Substitutions in a minibinder against integration host factor subunit alpha

The target was integration host factor subunit alpha from Alphaproteobacteria.

Target sequence: MNDTKSNLTRVEIADTIYKELGITRSESVIFVDQIVDQIINSLVTKKLIKISSFGTLKIRFKKARIGRNPKTNEEFQISPRNVISFLPSKLLKDKINT

Starting binder sequence: SDDEEEEKEEIKEQKKQVKKDIKEYFGEQLSKISKRIKEVEESDDDEDDEKKRKKIRKLKKQSLLIELFYQILLVALDELYDLMLNQ

Predicted structure:
Amino acid sequence: MNDTKSNLTRVEIADTIYKELGITRSESVIFVDQIVDQIINSLVTKKLIKISSFGTLKIRFKKARIGRNPKTNEEFQISPRNVISFLPSKLLKDKINT
Amino acid sequence: SDDEEEEKEEIKEQKKQVKKDIKEYFGEQLSKISKRIKEVEESDDDEDDEKKRKKIRKLKKQSLLIELFYQILLVALDELYDLMLNQ
């Protein structure tokens, strides 16, 4: 619990599933791989994945805009691009505040 | 080129902010569950000891699943941002 902020690998996550939930290491690796791939696929294809009770990850298109180079003070056009944002669940935010 | 390097730096900055937002959100969820476990542990009902244990087990399992999902999300984001930076 104290190290909840460490980044784990797919294999390390699968090992935790094996140890805590009793699913074999082989099955746990497949499970983790399927979930990670599904998250990536949904974001790439649908631009959104909604995670019930937790929130939504979205890919948003940001249109071209004018930026300024802080080193030269010259203006330049910033290309349109896809960005990722996280929108927490409103229901869960409200529960936290009570 | 200079434009390509600026674009990559903006993507790296975006990644940091997205990961920070997710970490704060999941940290708050885990803290809420810890508080609820403590509330159940401190309740004054002797006849419901088995019910109390079942509720604590459910809350601990929920906390584990939230933490596992958080880690899975970090892995997926790292891989997605790697794809964006290598284009």

Every structure and change in binding described here was computed, not measured.

Round 1 made Leu80Ile in the binder's second helix, where the leucine lay against the target's Leu43 and Ile84. Predicted binding was about unchanged, and the starting sequence remained the working design. Isoleucine kept the contact with Leu43 but lost Ile84, while binder Tyr25 reached target Leu92. The site appeared to tolerate a differently branched hydrocarbon of the same size.

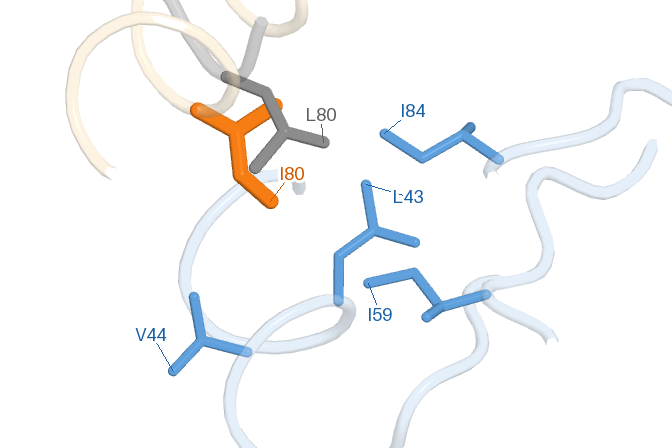
Leu80Ile near target Leu43 and Ile84, with the old side chain gray, the new one orange and target residues blue. Here and below, any dashes link polar atoms that lie close in one sampled model; the discussion ignores those that don't recur across predictions.

Round 2 combined Lys32Glu, Leu68Met and Glu79Ser. Lys32, in the binder's first helix, touched target Ile96. In the second helix, Leu68 met target Thr16 and Ile17, and Glu79 formed a salt bridge with target Arg10 while lying against Ile40 and near the like-charged Asp37. The binder bearing these substitutions was predicted to underperform the working design and was dropped. It could not be placed reliably on the target. Losing the salt bridge may have mattered, but the three effects could not be separated.

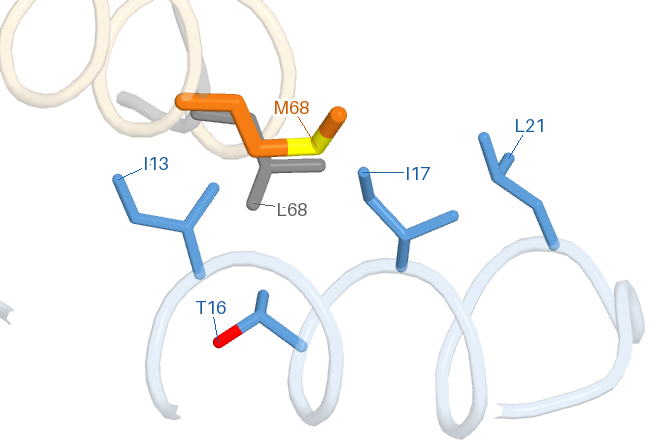
Leu68Met beside target Ile13, Thr16, Ile17 and Leu21.

Round 3 tested Val75Tyr, at a second-helix position that rested on target Val36. In the modelled complex, the variant bound less favorably than the working design and was discarded. Its placement was uncertain. Tyrosine is much larger than valine and probably did not fit against this target helix.

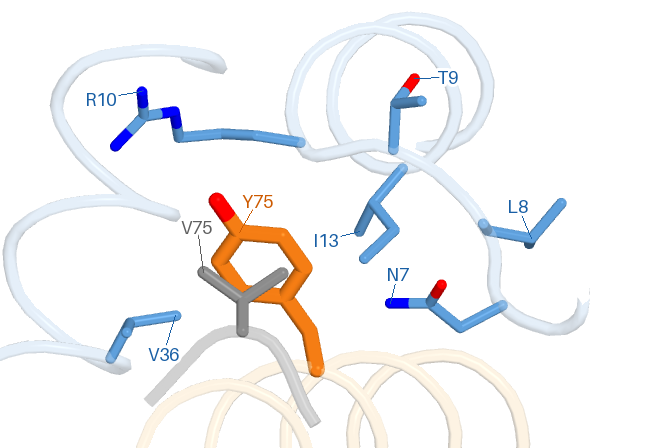
Val75Tyr near target Arg10, Ile13 and Val36.

Round 4 brought together Asp21Gly, Leu68Val, Glu79Gln and Tyr81Ile. Asp21 had no consistent partner, Leu68 and Glu79 made the contacts described above, and Tyr81 lay on target Ile84. Predicted binding weakened, and the working design was kept. No dependable binding arrangement emerged. Glutamine lacks the charge to pair with target Arg10, valine has less reach than leucine, and glycine tends to destabilize helices, so several causes were plausible.

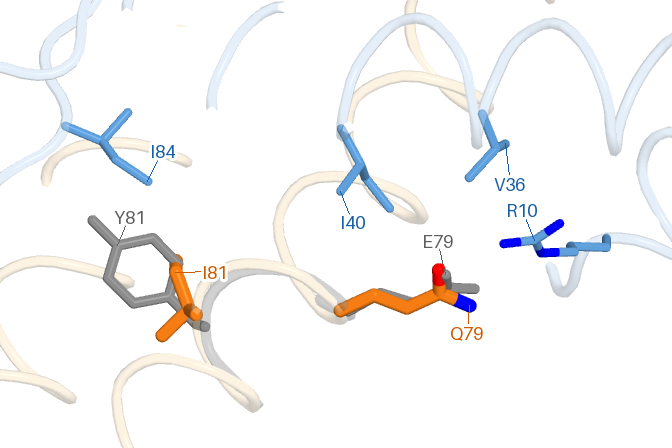
Glu79Gln and Tyr81Ile, overlaid on the earlier design's pose, with target Arg10, Val36, Ile40 and Ile84.

Round 5 made Glu7Leu near the start of the first helix, where the glutamate had no steady hold on the target. The binder bearing it was predicted to perform much like the working design and was not adopted. Leu7 met target Arg81, and the binder shifted, bringing its Tyr25, Leu74 and Met84 against target Leu92, Asn7 and Ile84, respectively. Added contacts alone did not make a better design.

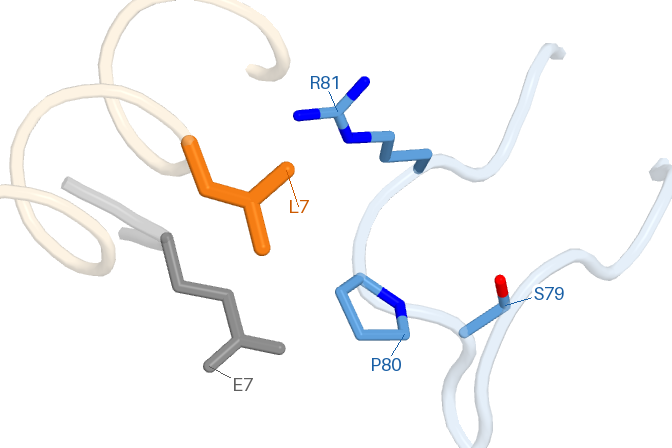
Glu7Leu beside target Ser79, Pro80 and Arg81.

Round 6 combined Gln14Arg, Tyr25Trp, Leu30Met and Tyr70Leu. In the first helix, Gln14 touched target Val83, and Tyr25 lay against target Phe86 and Pro88. Leu30 and Tyr70 had no regular partners. The variant was computed to bind less favorably than the working design and was set aside. Its position on the target was unresolved. Tryptophan may have crowded the tyrosine's site, or arginine may have been repelled by the positively charged target surface nearby.

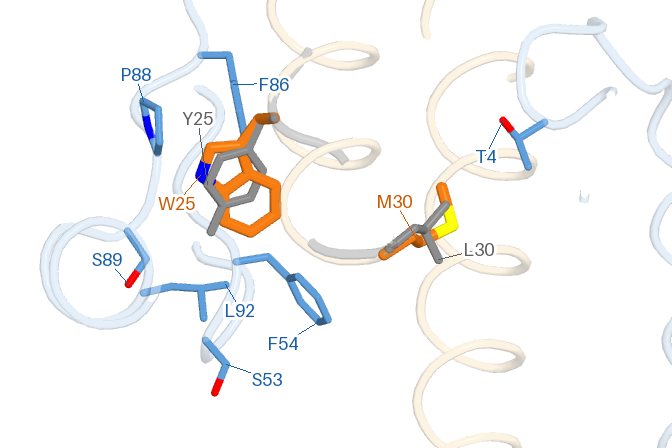
Tyr25Trp and Leu30Met, overlaid on the earlier design's pose, with target Phe54, Phe86, Pro88 and Leu92.

Round 7 made Val18Leu, Asp21Lys and Gln71Met. Val18 rested on target Ile84, and Asp21 lacked a partner. Gln71, in the second helix, touched target Leu8 and Ile13 and hydrogen-bonded to the Leu8 backbone. Predicted binding improved, and the variant became the working design.

Leu18 extended along the target strand to Ser85, Lys21 grazed target Phe86, and Met71 gave up the hydrogen bond but added target Thr16. Binder Tyr25 and Val75 also gained target Leu92 and Leu8, respectively. Longer nonpolar side chains probably covered the surface better, though no single substitution could be credited.

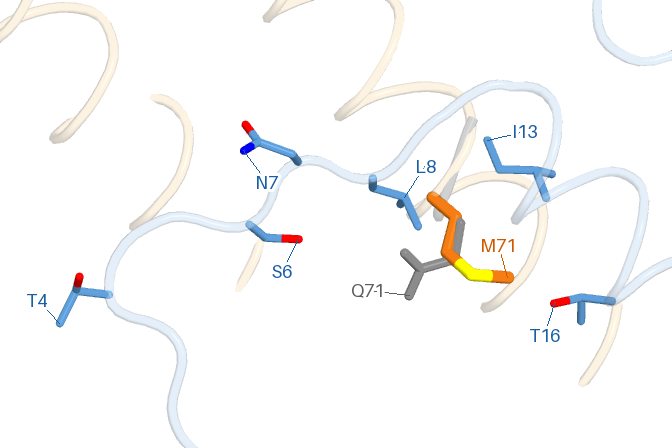
Gln71Met among target Leu8, Ile13 and Thr16.

Round 8 tested Leu18Ser, Gln29Glu and Glu79Asn. Leu18 covered target Ile84 and Ser85, Gln29 in the same helix touched target Leu92 and Ile96, and Glu79 paired with target Arg10. The binder bearing these changes was predicted to fall far below the working design and was dropped. It had no well-defined place on the target. Together, the substitutions removed a nonpolar side chain, put a charge beside hydrophobic residues and gave up a salt bridge, any of which could have been costly.

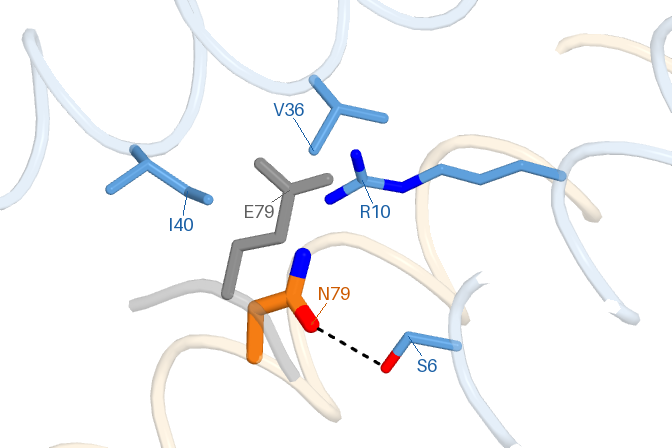
Glu79Asn near target Arg10, Val36 and Ile40.

Round 9 combined Ile22Met, Leu64Lys and Leu65Asn. Ile22 lay on target Phe86. In the second helix, Leu64 met target Glu20 and Leu21, and Leu65 brushed target Phe54. In the modelled complex, the variant bound less favorably than the working design, which stayed in place. Met22 kept its contact, Lys64 formed a salt bridge with Glu20 but lost Leu21, and Asn65 lost touch with the target. The new charge pair seemingly did not repay the lost hydrophobic packing.

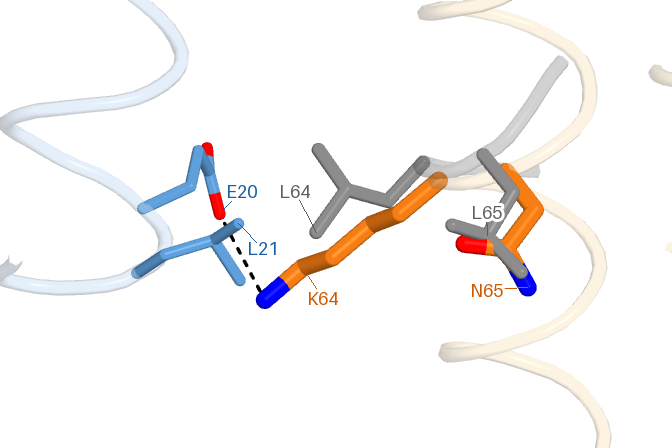
Leu64Lys and Leu65Asn with target Glu20 and Leu21.

Round 10 made Glu10Leu in the first helix, where the glutamate formed a salt bridge with target Arg81. Predicted binding was essentially unchanged, and the substitution was not kept. Leu10 settled against target Ile78, while binder Gln14 lost target Val83. The new nonpolar contact may have roughly balanced what was given up.

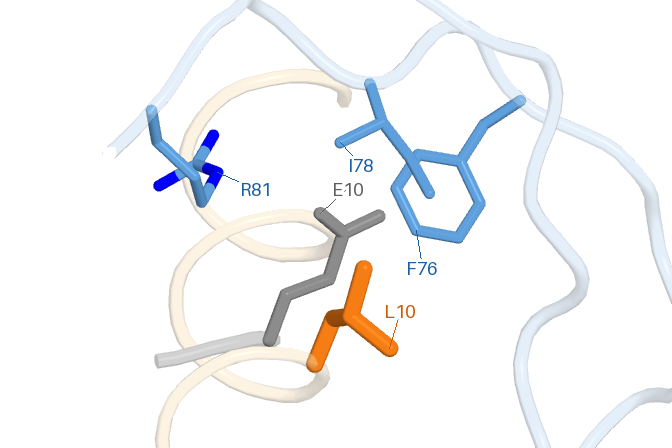
Glu10Leu near target Phe76, Ile78 and Arg81.

Round 11 tested Phe69Val in the second helix, where the ring lay against target Ile51 and Phe54. The binder bearing it was predicted to outperform the working design and replaced it. Val69 touched only Phe54, but binder Leu73 now reached target Ile51, and binder Leu77 reached target Leu57. Removing the bulky ring probably let the neighboring helical turns sit more snugly on the target's strands.

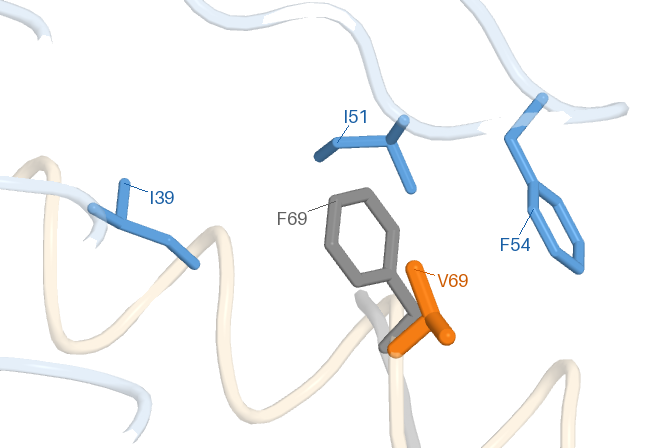
Phe69Val beside target Ile39, Ile51 and Phe54.

Round 12 made Gln62Leu, at a second-helix position with no lasting target contact. The variant was computed to bind more favorably than the working design and was carried forward. Leu62 lay against Lys95 and Ile96 in the target's C-terminal helix, and binder Ile33 and Ile66 gained target Ile96 and Leu92, respectively. Leucine likely extended the hydrophobic interface, since even lysine offers a hydrocarbon stem to pack against.

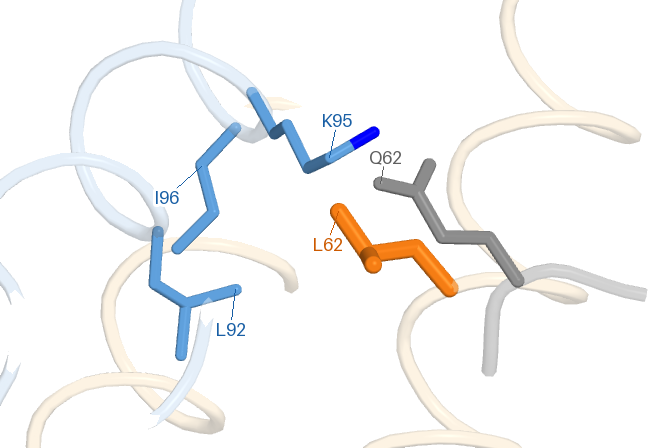
Gln62Leu near target Leu92, Lys95 and Ile96.

Round 13 tested Met71Phe, where the methionine spanned target Leu8, Ile13 and Thr16. Predicted binding weakened sharply, so methionine stayed. Phenylalanine retained only Ile13. A rigid ring apparently could not follow a surface that a slender, flexible chain could.

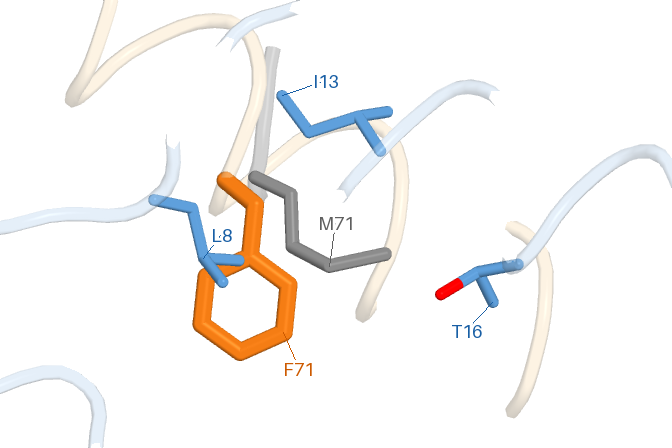
Met71Phe with target Leu8, Ile13 and Thr16.

Round 14 combined Tyr25Leu, Leu62Met and Ile72Tyr. Tyr25 touched target Phe86, Pro88 and Leu92 and hydrogen-bonded to the Ser89 backbone. Leu62 met target Lys95 and Ile96, and Ile72, in the second helix, sat against target Ile13 and Ile35. The binder bearing these substitutions was predicted to do far worse than the working design and was discarded. No trustworthy model of the complex resulted. Leucine could not supply the tyrosine's hydrogen bond, and a ring at position 72 may have been too large.

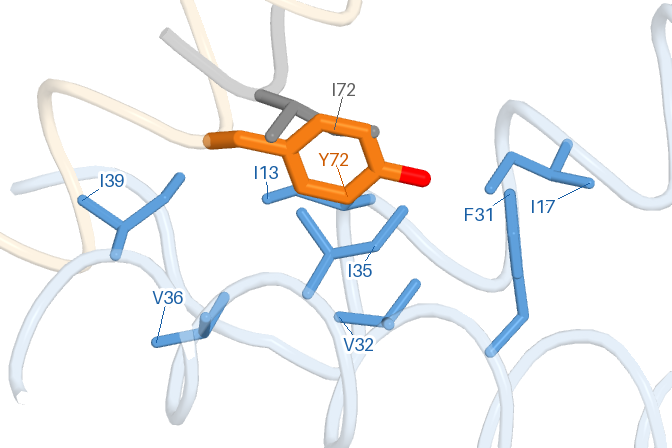
Ile72Tyr among target Ile13, Ile17, Ile35 and Val36.

Round 15 made Glu10Leu, Gln14Asp, Gln29Ala and Ile33Ala, all in the first helix. Glu10 paired with target Arg81, and Gln14 touched target Val83 and hydrogen-bonded to the Ile84 backbone. Gln29 met target Leu92 and Ile96, and Ile33 also lay on Ile96. In the modelled complex, the variant bound more favorably than the working design and took its place.

Asp14 took over the salt bridge with Arg81, while Leu10 packed against that arginine and target Ile78. Ala29 kept Leu92, and Ala33 only skimmed Ile96. Binder Tyr25 gained packing and a backbone hydrogen bond with target Phe54, and binder Arg36 reached Ile96, although binder Phe26 lost target Phe86. Glu10Leu alone had made little difference in an earlier design, so it may have needed a replacement salt bridge, or the alanines may have allowed a closer fit.

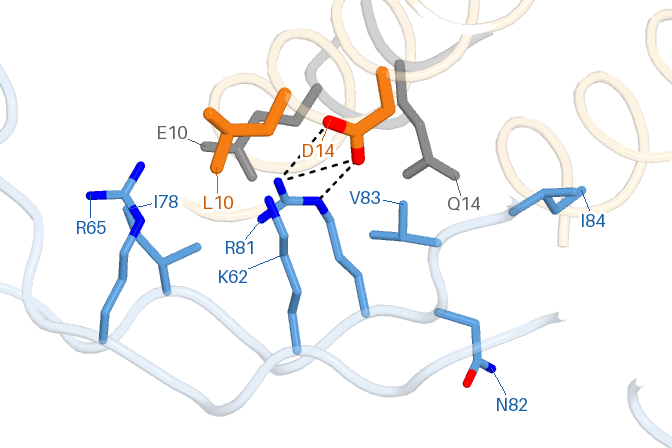
Gln14Asp and Glu10Leu near target Ile78, Arg81, Val83 and Ile84.

Round 16 tested Glu6Pro, Ala33Asp, Leu77Arg and Tyr81Phe. Glu6 had no steady partner, and Ala33 lightly touched target Ile96. Leu77 lay against target Leu57 and Ile84, with Tyr81 also on Ile84. Predicted binding fell steeply, and the working design was retained. The variant's placement was unreliable. Charges beside hydrophobic residues were plausible causes, as was proline in a helix.

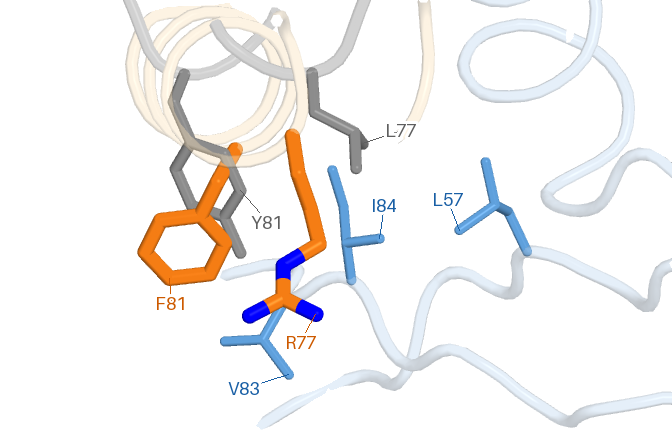
Tyr81Phe and Leu77Arg with target Leu57, Val83 and Ile84.

Round 17 combined Leu18Tyr, Arg36Lys, Ile72Thr and Asp78Glu. Leu18 ran along target Ile84, Ser85 and Phe86, Arg36 touched target Ile96, and Ile72 met target Ile13 and Ile35. Asp78 had no consistent contact. The binder bearing these changes was predicted to underperform the working design by a wide margin and was dropped. How it sat on the target was unclear. Tyrosine may have crowded the strand, and threonine put a hydroxyl into a nonpolar site.

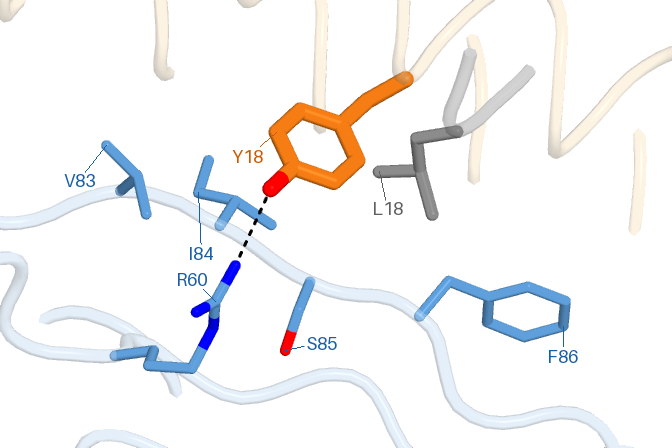
Leu18Tyr beside target Ile84, Ser85 and Phe86.

Round 18 made Leu18Trp, Ile72Val and Glu79Tyr. Leu18 and Ile72 had the same partners as before, and Glu79 paired with target Arg10 and touched Ile40. The variant was computed to bind far less favorably than the working design and was not kept. Its bound arrangement could not be established. Excess bulk at 18, a gap at 72 and the missing salt bridge could each have contributed.

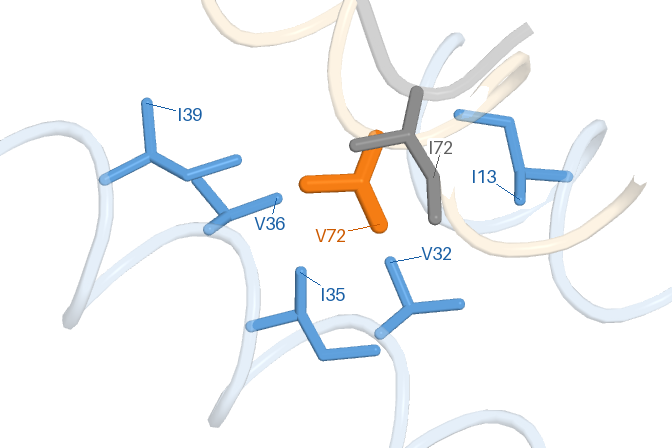
Ile72Val among target Ile13, Ile35, Val36 and Ile39.

The best design overall came from round 15. It carried Glu10Leu, Gln14Asp, Val18Leu, Asp21Lys, Gln29Ala, Ile33Ala, Gln62Leu, Phe69Val and Gln71Met. It was predicted to bind far better than the starting design, with a confidently modelled interface.

Final binder sequence: SDDEEEEKELIKEDKKQLKKKIKEYFGEALSKASKRIKEVEESDDDEDDEKKRKKIRKLKKLSLLIELVYMILLVALDELYDLMLNQ

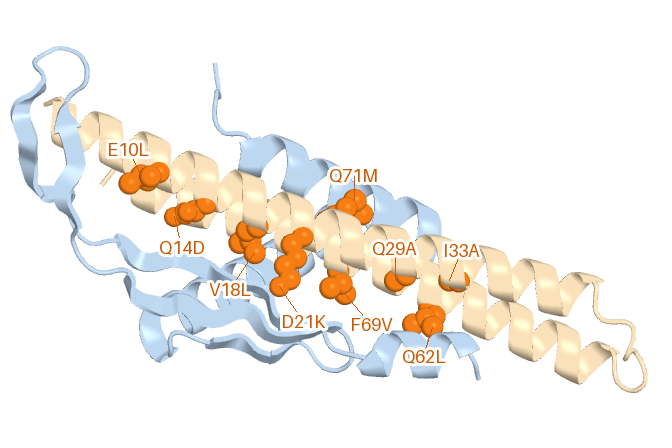
The whole final complex, with the target pale blue, the binder pale orange and side chains that differ from the start as orange spheres.

The predictions favored a broad hydrophobic interface with side chains of carefully matched size. On the binder's second helix, Leu64, Leu68, Met71, Ile72, Val75 and Ala76 covered the target's helices, while Val69, Leu73, Leu77 and Leu80 met its strands. The clearest evidence came from single substitutions, which favored leucine over glutamine at 62, valine over phenylalanine at 69, methionine over phenylalanine at 71 and valine over tyrosine at 75. Position 80 accepted leucine or isoleucine.

On the first helix, the predictions favored Leu18 along target residues 84 to 86, and Tyr25, which combined packing with backbone hydrogen bonds to target Phe54 and Ser89. Alanines at 29 and 33 suited the surface near target Leu92 and Ile96. Binder Asp14 and Glu79 provided acidic partners for target Arg81 and Arg10, with Leu10 also lying against Arg81. These preferences were less certain because they rested on combined substitutions.

The predictions argued against aromatic rings at binder positions 69, 71 and 75. More tentatively, they disfavored rings or serine at 18, replacing Tyr25, Leu68, Ile72 or Glu79, and putting charged or polar groups in place of the leucines at 64, 65 and 77.